Target, the uncharacterized protein YbdF of Escherichia coli O157:H7: MDKQSLHETAKRLALELPFVELCWPFGPEFDVFKIGGKIFMLSSELRGVPFINLKSDPQKSLLNQQIYPSIKPGYHMNKKHWISVYPGEEISEALLRDLINDSWNLVVDGLAKRDQKRVRPG

Starting antibody Fv: VH: QVQLQESGPGLVKPSQTLSLTCSFSGFSFNTLDVLVGWIRQPSGKGLEWLAHIFSDGSANYNPSLKSRLTISKDTSKNQVSLKITSVTAADTAVYFCARADFESAIIDSWGQGTLVTVSS VL: DIQMTQSTSSLSASVGDRVTITCRASQSINKNLNWYQQKPGKAVKLLIYWADNLQSGVPSRFSGSGSGTDYTLTISSLQQEDFATYFCQQYYNSPWTFGQGTKLEIK

The predicted pose of the binder on its target:
């Protein structure tokens, strides 16, 4: 995944998920993606380098950071539960989709049951 | 228990720089899941958000005031400071320090406020 | 900037009344709205977040509702301690903006 396509690919994949909301509570340089009022993805730049933040299971987070050089502890976020994904050839669209879907599901699992039913029909 | 306490000069002359400090306890600003900011209220008027700062020092400012505002932190002292340059009577207000949860962007804790009057 | 309007600046009501305070945004804010209670000399208190979620420690007589541009705070049975000013606030976009407040007077 190159520098020019990371944000646009992540945005497209995130918006394919149910009931995703894009907003800018921290200013225009931060695209903030919410489900049920909670952030599951944030995209921005650090010194001109694009990144995205995603929630991740702590064990999966540590494993992914060991396997993928472009996956690092979350920037601006709790590093135990969040990762940052940077551009890198090892970051395929399929991997990015899996990481984004996992983040969405982890955040939904933490919502009140009423709110979980609103975003997961059936 | 989360507490925020504002400290300011009380009275400032026009054209001077207003300096405010927020001292807080019950949380550490070296965690990456909170932000601290400033909101003001002129007498009998509404609330106006001024700025907030992340634990890494990144800052966001109200665009209408951005050229006059500087927010900074001192993590070792659990303090956040705000400076407003070139003050006028329009800057007379109660100034509040507030904490927001980063993951939700919700302001969940406020200080009691400190009055600053800009007068000759 | 997103403007927040509370059309009523002052309300009078009796203990036990049902009170509704309204807030309108200048554009859709997708439930990114909080309600706060302000009493003189005290820290501002968060009551409702994300339009309809009750903050921990807030009495269940407070509730929020709304979507899009139109939001309400309801107090189902007014108590003497509810005498205060109530503000809505949007956090959909920076800058975060507040309604001008509704002062609730108990008579």
């Amino acid at each position: 995944m190159d520098k020019q396509s990371l944000h646009e690919t992540a945005k497209r994949l995130a918006l394919e998920l149910p009931f995703v909301e894009l907003c800018w509570p921290f200013g225009p340089e931060f695209d903030v993606f919410k489900i049920g009022g909670k952030i599951f993805m944030l995209s921005s730049e650090l010194r001109g380098v694009p990144f995205i933040n995603l929630k991740s299971d702590p064990q999966k987070s540590l494993l992914n950071q060991q396997i993928y050089p472009s996956i690092k502890p979350g920037y601006h976020m709790n590093k135990k539960h969040w990762i940052s994904v940077y551009p890198g050839e090892e970051i395929s669209e399929a991997l990015l989709r899996d990481l984004i879907n996992d983040s969405w599901n982890l955040v939904v699992d933490g919502l009140a049951k009423r709110d979980q039913k609103r975003v997961r029909p059936g | 228990q989360v507490q925020l306490q504002e400290s300011g000069p009380g009275l400032v002359k026009p054209s001077q720089t207003l300096s405010l400090t927020c001292s807080f306890s019950g949380f550490s600003f070296n965690t990456l899941d909170v932000l601290v900011g400033w909101i003001r209220q002129p007498s009998g008027k509404g609330l106006e958000w001024l700025a907030h700062i992340f634990s890494d020092g990144s800052a966001n400012y109200n665009p209408s005031l951005k050229s006059r505002l500087t927010i900074s932190k001192d993590t070792s002292k659990n303090q956040v400071s705000l400076k407003i340059t070139s003050v006028t009577a329009a800057d007379t207000a109660v100034y509040f320090c507030a904490r927001a949860d980063f993951e939700s962007a919700i302001i969940d804790s406020w200080g009691q406020g400190t009055l600053v009057t800009v007068s000759s | 900037d997103i403007q927040m309007t509370q059309s009523t600046s002052s309300l009078s009501a009796s203990v036990g009344d049902r009170v509704t305070i309204t807030c309108r945004a200048s554009q859709s804010i997708n439930k990114n709205l909080n309600w706060y209670q302000q009493k003189p000399g005290k820290a501002v208190k968060l009551l409702i977040y994300w339009a309809d979620n009750l903050q921990s420690g807030v009495p269940s007589r407070f509730s929020g509702s709304g979507s899009g541009t139109d939001y309400t705070l309801t107090i189902s049975s007014l108590q003497q301690e509810d005498f205060a000013t109530y503000f809505c606030q949007q956090y959909y976009n920076s800058p975060w903006t507040f309604g001008q407040g509704t002062k609730l007077e108990i008579k």

The site comprised YbdF's strand and loop from E21 to G27, the stretch from K34 to I39, and the region from H76 to W82. Light Y92 and light S94 formed backbone hydrogen bonds with W24, heavy E103 did so with I39, and side chains from both antibody chains surrounded F26. Residues not labelled heavy or light belong to the target, and numbering is sequential along each chain. All structures were computed, and changes in binding reflect how a prediction model rated each interface rather than any measurement. Each variant was made from the best design so far, the incumbent.

Variant 1 combined heavy F54→W, at a contact with F26, and light N32→D, where the amide had hydrogen-bonded to E21 and K34. It was expected to be a slightly stronger binder and became the incumbent. The tryptophan still lay against F26, and the aspartate formed a salt bridge with K34. Charge pairing plausibly helped, although neither change was tested alone.

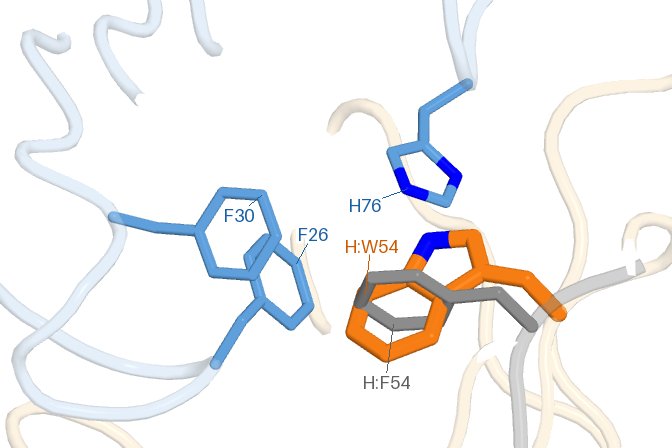
Heavy F54→W near F26, F30 and H76, with the old side chain gray, the new one orange and target residues blue. Dashes in these pictures mark polar contacts in a single prediction; the description keeps to bonds found in a majority of the models.

Variant 2 made heavy W54→S, removing a ring from F26, and light Y92→W, where tyrosine had touched C23 and W24 and bonded to the L22 and W24 backbones. Predicted binding was about the same, and the incumbent stayed. The serine had no lasting contact, while the tryptophan covered E21 through C23 and kept the W24 backbone bond. New heavy-chain contacts with H76 and N78 may have offset losses around F26.

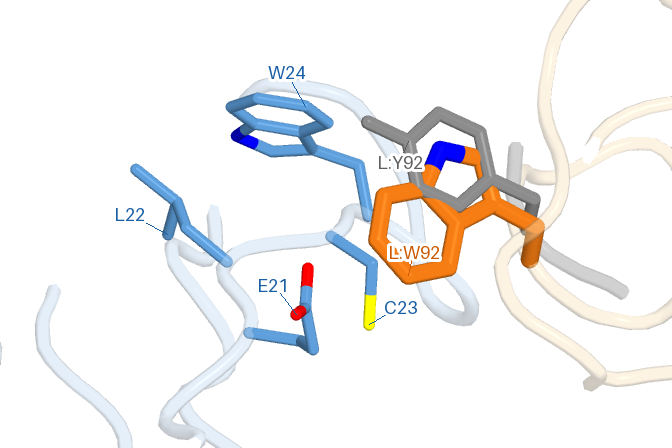
Light Y92→W beside E21, L22, C23 and W24.

Variant 3 carried heavy D56→W, heavy F102→S and light D32→W. The old residues had, respectively, bonded to H76, rested against F26, H76 and M77, and paired with K34. A far weaker binder was expected, and it was discarded. No reliable pose emerged, so the cause was uncertain, though bulky rings in place of polar partners might have disrupted the fit.

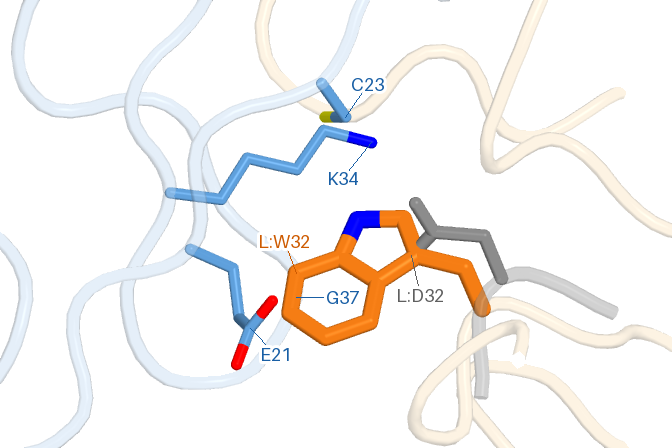
Light D32→W with E21, C23, K34 and G37.

Variant 4 introduced heavy T31→I, at a position without steady contact, light W50→Q, where the indole had covered G36 and G37, and light S94→V, at a backbone bond to W24. It was expected to bind far more weakly and was dropped. Isoleucine grazed N78, glutamine bonded to E21 and the G37 backbone, and valine added packing with F26 and G27. Glycines expose backbone that suits a flat ring, so losing the indole may have been costly.

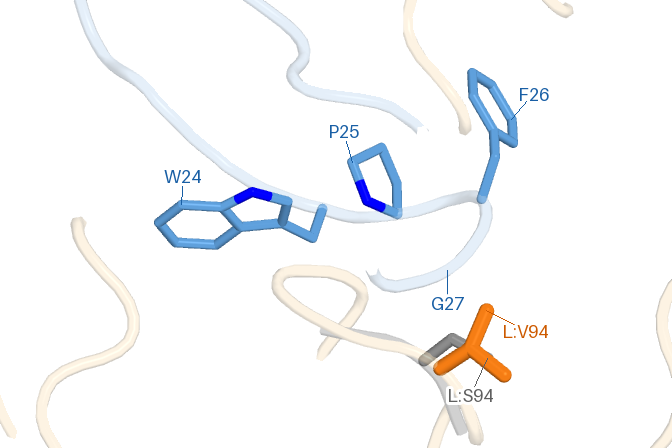
Light S94→V beside W24, P25, F26 and G27.

Variant 5 joined heavy W54→F and heavy F102→L, both at F26 contacts, with heavy E103→L, where glutamate had bonded to W82 and the I39 backbone. Expected binding hardly moved, leaving the incumbent in place. The first two positions still touched F26, while heavy L103 kept the backbone bond and lay against M77 and W82. Nonpolar packing apparently could substitute for the side-chain hydrogen bond.

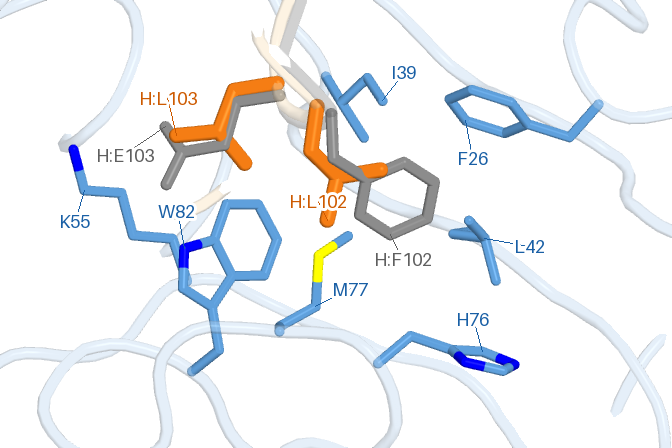
Heavy E103→L and heavy F102→L among F26, I39, M77 and W82.

Variant 6 comprised heavy D33→T, at an N78 contact, light Y92→D, removing the ring from C23 and W24, and light N93→D, which had only brushed W24 and P25. The prediction was a weaker binder, and it was not kept. Heavy T33 and light D93 made only glancing contacts. Light D92 retained its backbone bond but sat near E21, suggesting repulsion between the acids.

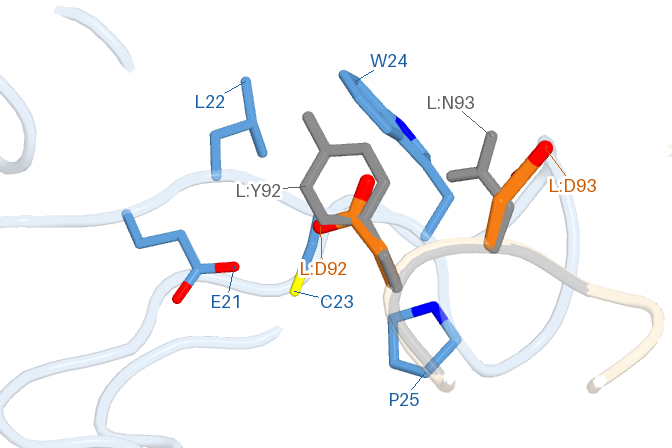
Light Y92→D and light N93→D along E21 through P25.

Variant 7 made light W50→N over G36 and G37, light N53→W at a hydrogen bond to R114, and light S94→T at the W24 backbone bond. It was expected to bind about as well as the incumbent, which remained. Asparagine largely withdrew from the glycines, threonine added contact with F26 and G27, and the new tryptophan reached G36 and D115. One indole may have compensated for the other.

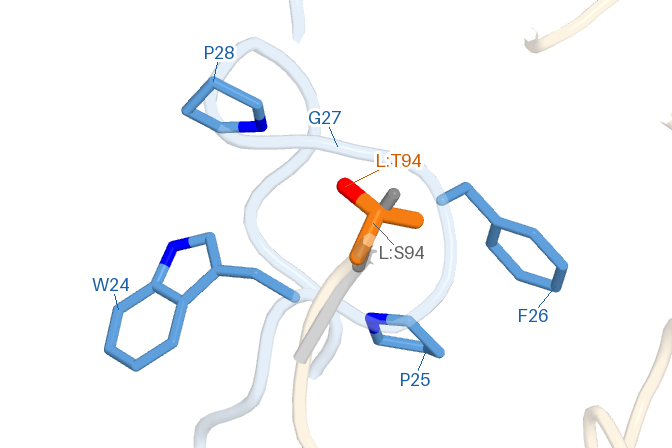
Light S94→T alongside W24 through P28.

Variant 8 paired heavy S104→D, at a K38 contact, with light W96→L, where tryptophan had touched F26 and bonded to the P25 backbone. Weaker binding was expected, so the incumbent stood. Aspartate gained a salt bridge with K38, but leucine, whose side chain cannot donate a hydrogen bond, scarcely reached P25. That loss may have outweighed the new charge pair.

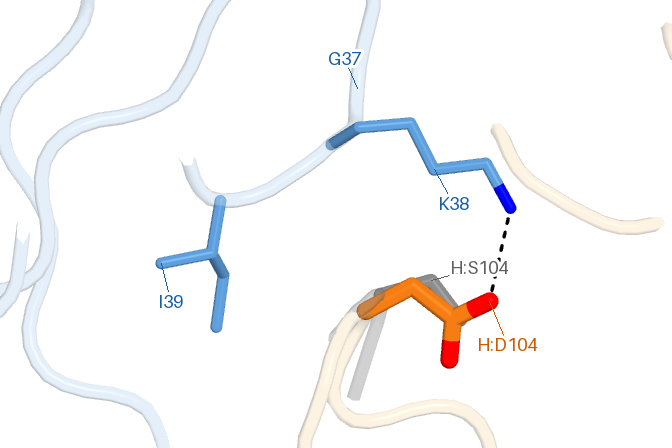
Heavy S104→D beside G37, K38 and I39.

Variant 9 brought heavy T31→N and heavy L32→G, at positions with little or no contact, together with heavy E103→D, shortening the acid bonded to I39 and W82. Expected to be a stronger binder, it became the incumbent. Heavy N31 paired its backbone with that of N78, while heavy D103 kept the I39 bond but left W82. The glycine made little contact itself, but its flexibility may have let the loop settle against N78.

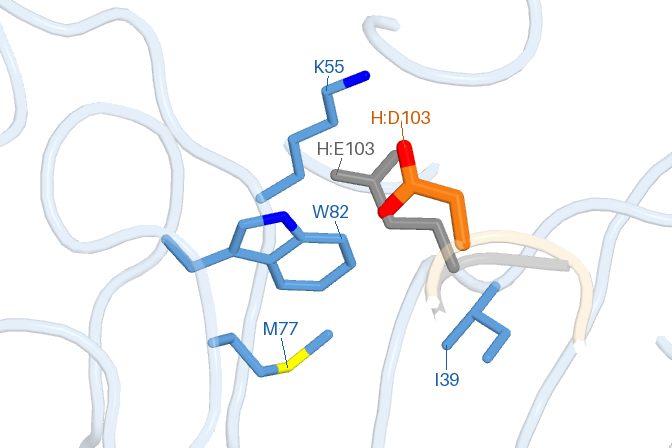
Heavy E103→D near I39, K55, M77 and W82.

Variant 10 contained heavy N60→F, at a bond to the F26 backbone, heavy D103→W, at the I39 bond, and light N93→F, at the fringe of W24 and P25. No clear change in binding was predicted, and it was set aside. The rings met F26, K55 with W82, and W24, respectively. Lost hydrogen bonds to the F26 and L22 backbones may have cancelled the added packing.

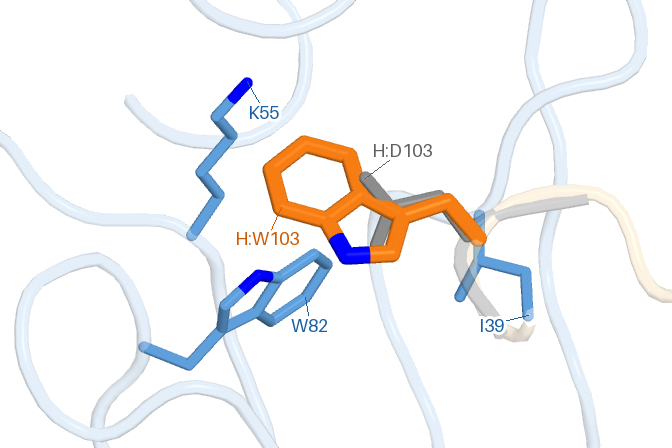
Heavy D103→W with I39, K55 and W82.

Variant 11 made heavy N60→V at the F26 backbone bond, heavy F102→I against F26 and M77, and heavy A105→M against P25 and F26. The incumbent was retained, as expected binding was similar. Valine touched F26, isoleucine kept only M77, and methionine extended to I39. This nonpolar patch seemed to accept several arrangements of side chains.

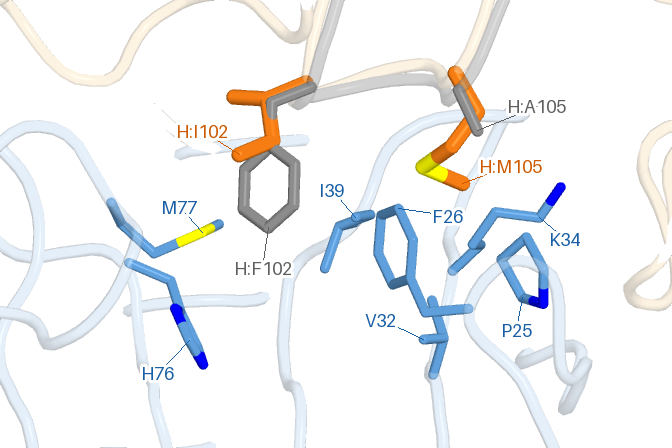
Heavy A105→M and heavy F102→I around P25, F26, I39 and M77.

Variant 12 combined heavy N31→T at the N78 backbone bond, light N30→S against E21, and light Y92→N along L22 through W24. It was expected to be a comparable binder and was not adopted. Backbone bonds to N78 and W24 survived, suggesting that neither needed the old side chain. New polar contacts, from the serine to E21 and from elsewhere in the light chain to R114, perhaps made up for the missing ring.

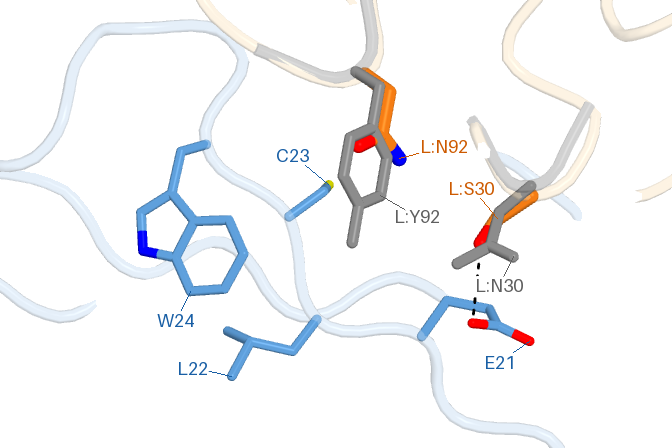
Light Y92→N and light N30→S beside E21 through W24.

Variant 13 made heavy S104→T and light N93→S, where the old residues had skimmed G37 through I39 and W24 with P25, respectively. Predicted binding was essentially unchanged, and neither change was kept. Both replacements remained marginal to the interface, which probably explained the tolerance.

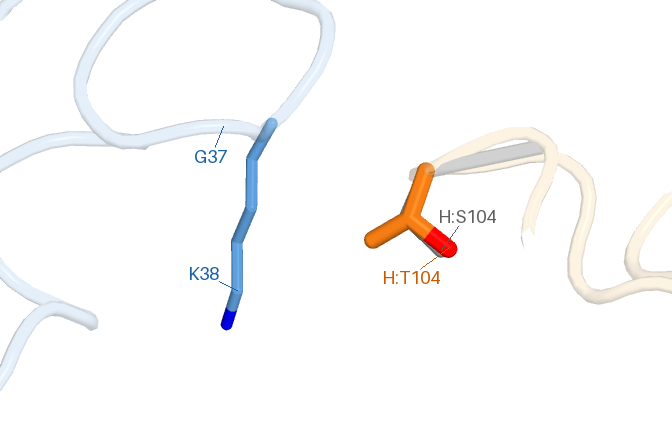
Heavy S104→T next to G37 and K38.

Variant 14 carried heavy F102→L against F26 and M77, light W50→H over G36 and G37, and light S94→Y at the W24 backbone bond. It was expected to be a weaker binder and was rejected. Leucine preserved the old contacts, histidine covered only G37, and tyrosine added F26 and G27, while heavy N60 lost its F26 bond. Reduced glycine coverage or crowding near F26 could have been responsible.

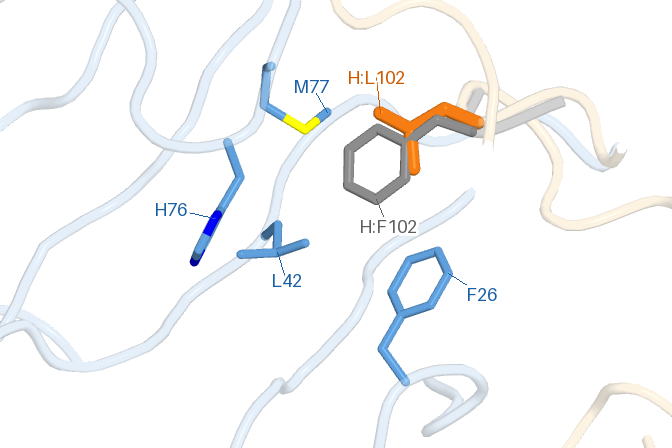
Heavy F102→L among F26, L42, H76 and M77.

Variant 15 introduced heavy D56→G at H76, heavy A105→M at P25 and F26, and light Y92→Q along L22 through W24. Expected binding weakened, and the incumbent held. Glycine bonded to H76 through its backbone, methionine added K34 and I39, and glutamine bonded to E21. Lost packing on H76 and W24 may have mattered, as may the broken bond from heavy N60 to F26.

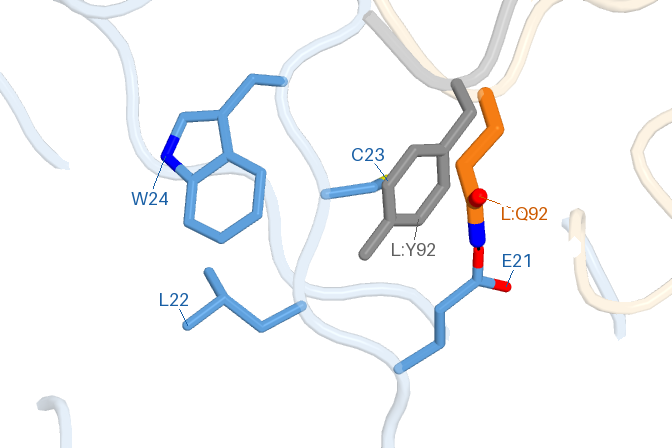
Light Y92→Q with E21, L22, C23 and W24.

Variant 16 made heavy A100→T, which had no steady contact, heavy F102→A, removing a ring from F26 and M77, and heavy S104→T, at the edge of G37 through I39. A stronger binder was expected, and it replaced the incumbent. None of the new residues made much contact. However, heavy H52 now lay against F26, and heavy D103 gained a salt bridge with K55 and a hydrogen bond to W82. The changes may together have allowed their neighbours to seat better.

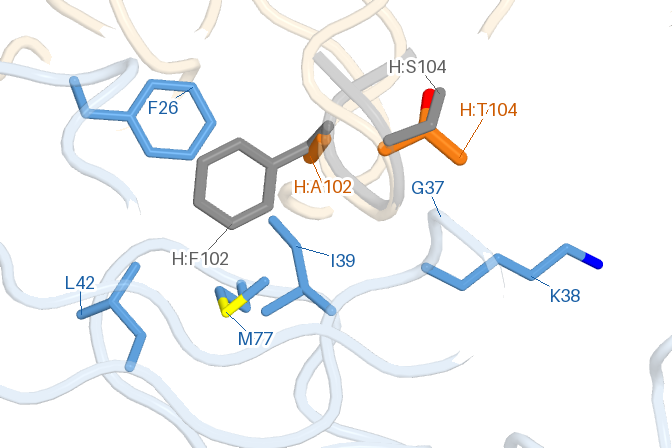
Heavy F102→A and heavy S104→T near F26, K38, I39 and M77.

Variant 16 was the best design overall: VH: QVQLQESGPGLVKPSQTLSLTCSFSGFSFNNGDVLVGWIRQPSGKGLEWLAHIWSDGSANYNPSLKSRLTISKDTSKNQVSLKITSVTAADTAVYFCARTDADTAIIDSWGQGTLVTVSS VL: DIQMTQSTSSLSASVGDRVTITCRASQSINKDLNWYQQKPGKAVKLLIYWADNLQSGVPSRFSGSGSGTDYTLTISSLQQEDFATYFCQQYYNSPWTFGQGTKLEIK

It was expected to be a far stronger binder than the starting Fv, and its interface was predicted with confidence. It carried light N32→D and the heavy-chain changes T31→N, L32→G, F54→W, A100→T, F102→A, E103→D and S104→T.

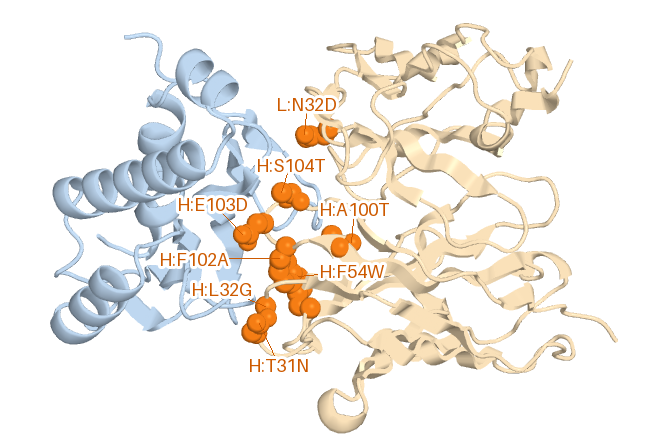
The final complex, with the target pale blue, the binder pale orange and side chains that differ from the start as orange spheres.

Since changes always came in groups, preferences at single positions remained inferences. The predictions favored an interface built on backbone pairing, with light Y92 and light S94 meeting W24, heavy D103 meeting I39, and heavy N31, beside a flexible glycine, meeting N78. Around F26 they favored nonpolar or aromatic packing from heavy L35, heavy H52, heavy W54 and heavy A105, plus a hydrogen bond from heavy N60. Heavy position 102 did not need a ring. Aspartates suited light 32 opposite K34, heavy 103 opposite K55 and heavy 56 opposite H76, while tryptophans suited light 50 over the glycines and light 96 at P25.

The predictions disfavored variants that put an acid at light 92 near E21, removed either light-chain indole without a substitute, or replaced the aspartates facing K34 and H76. Extra hydrophobic contact did not by itself improve expected binding.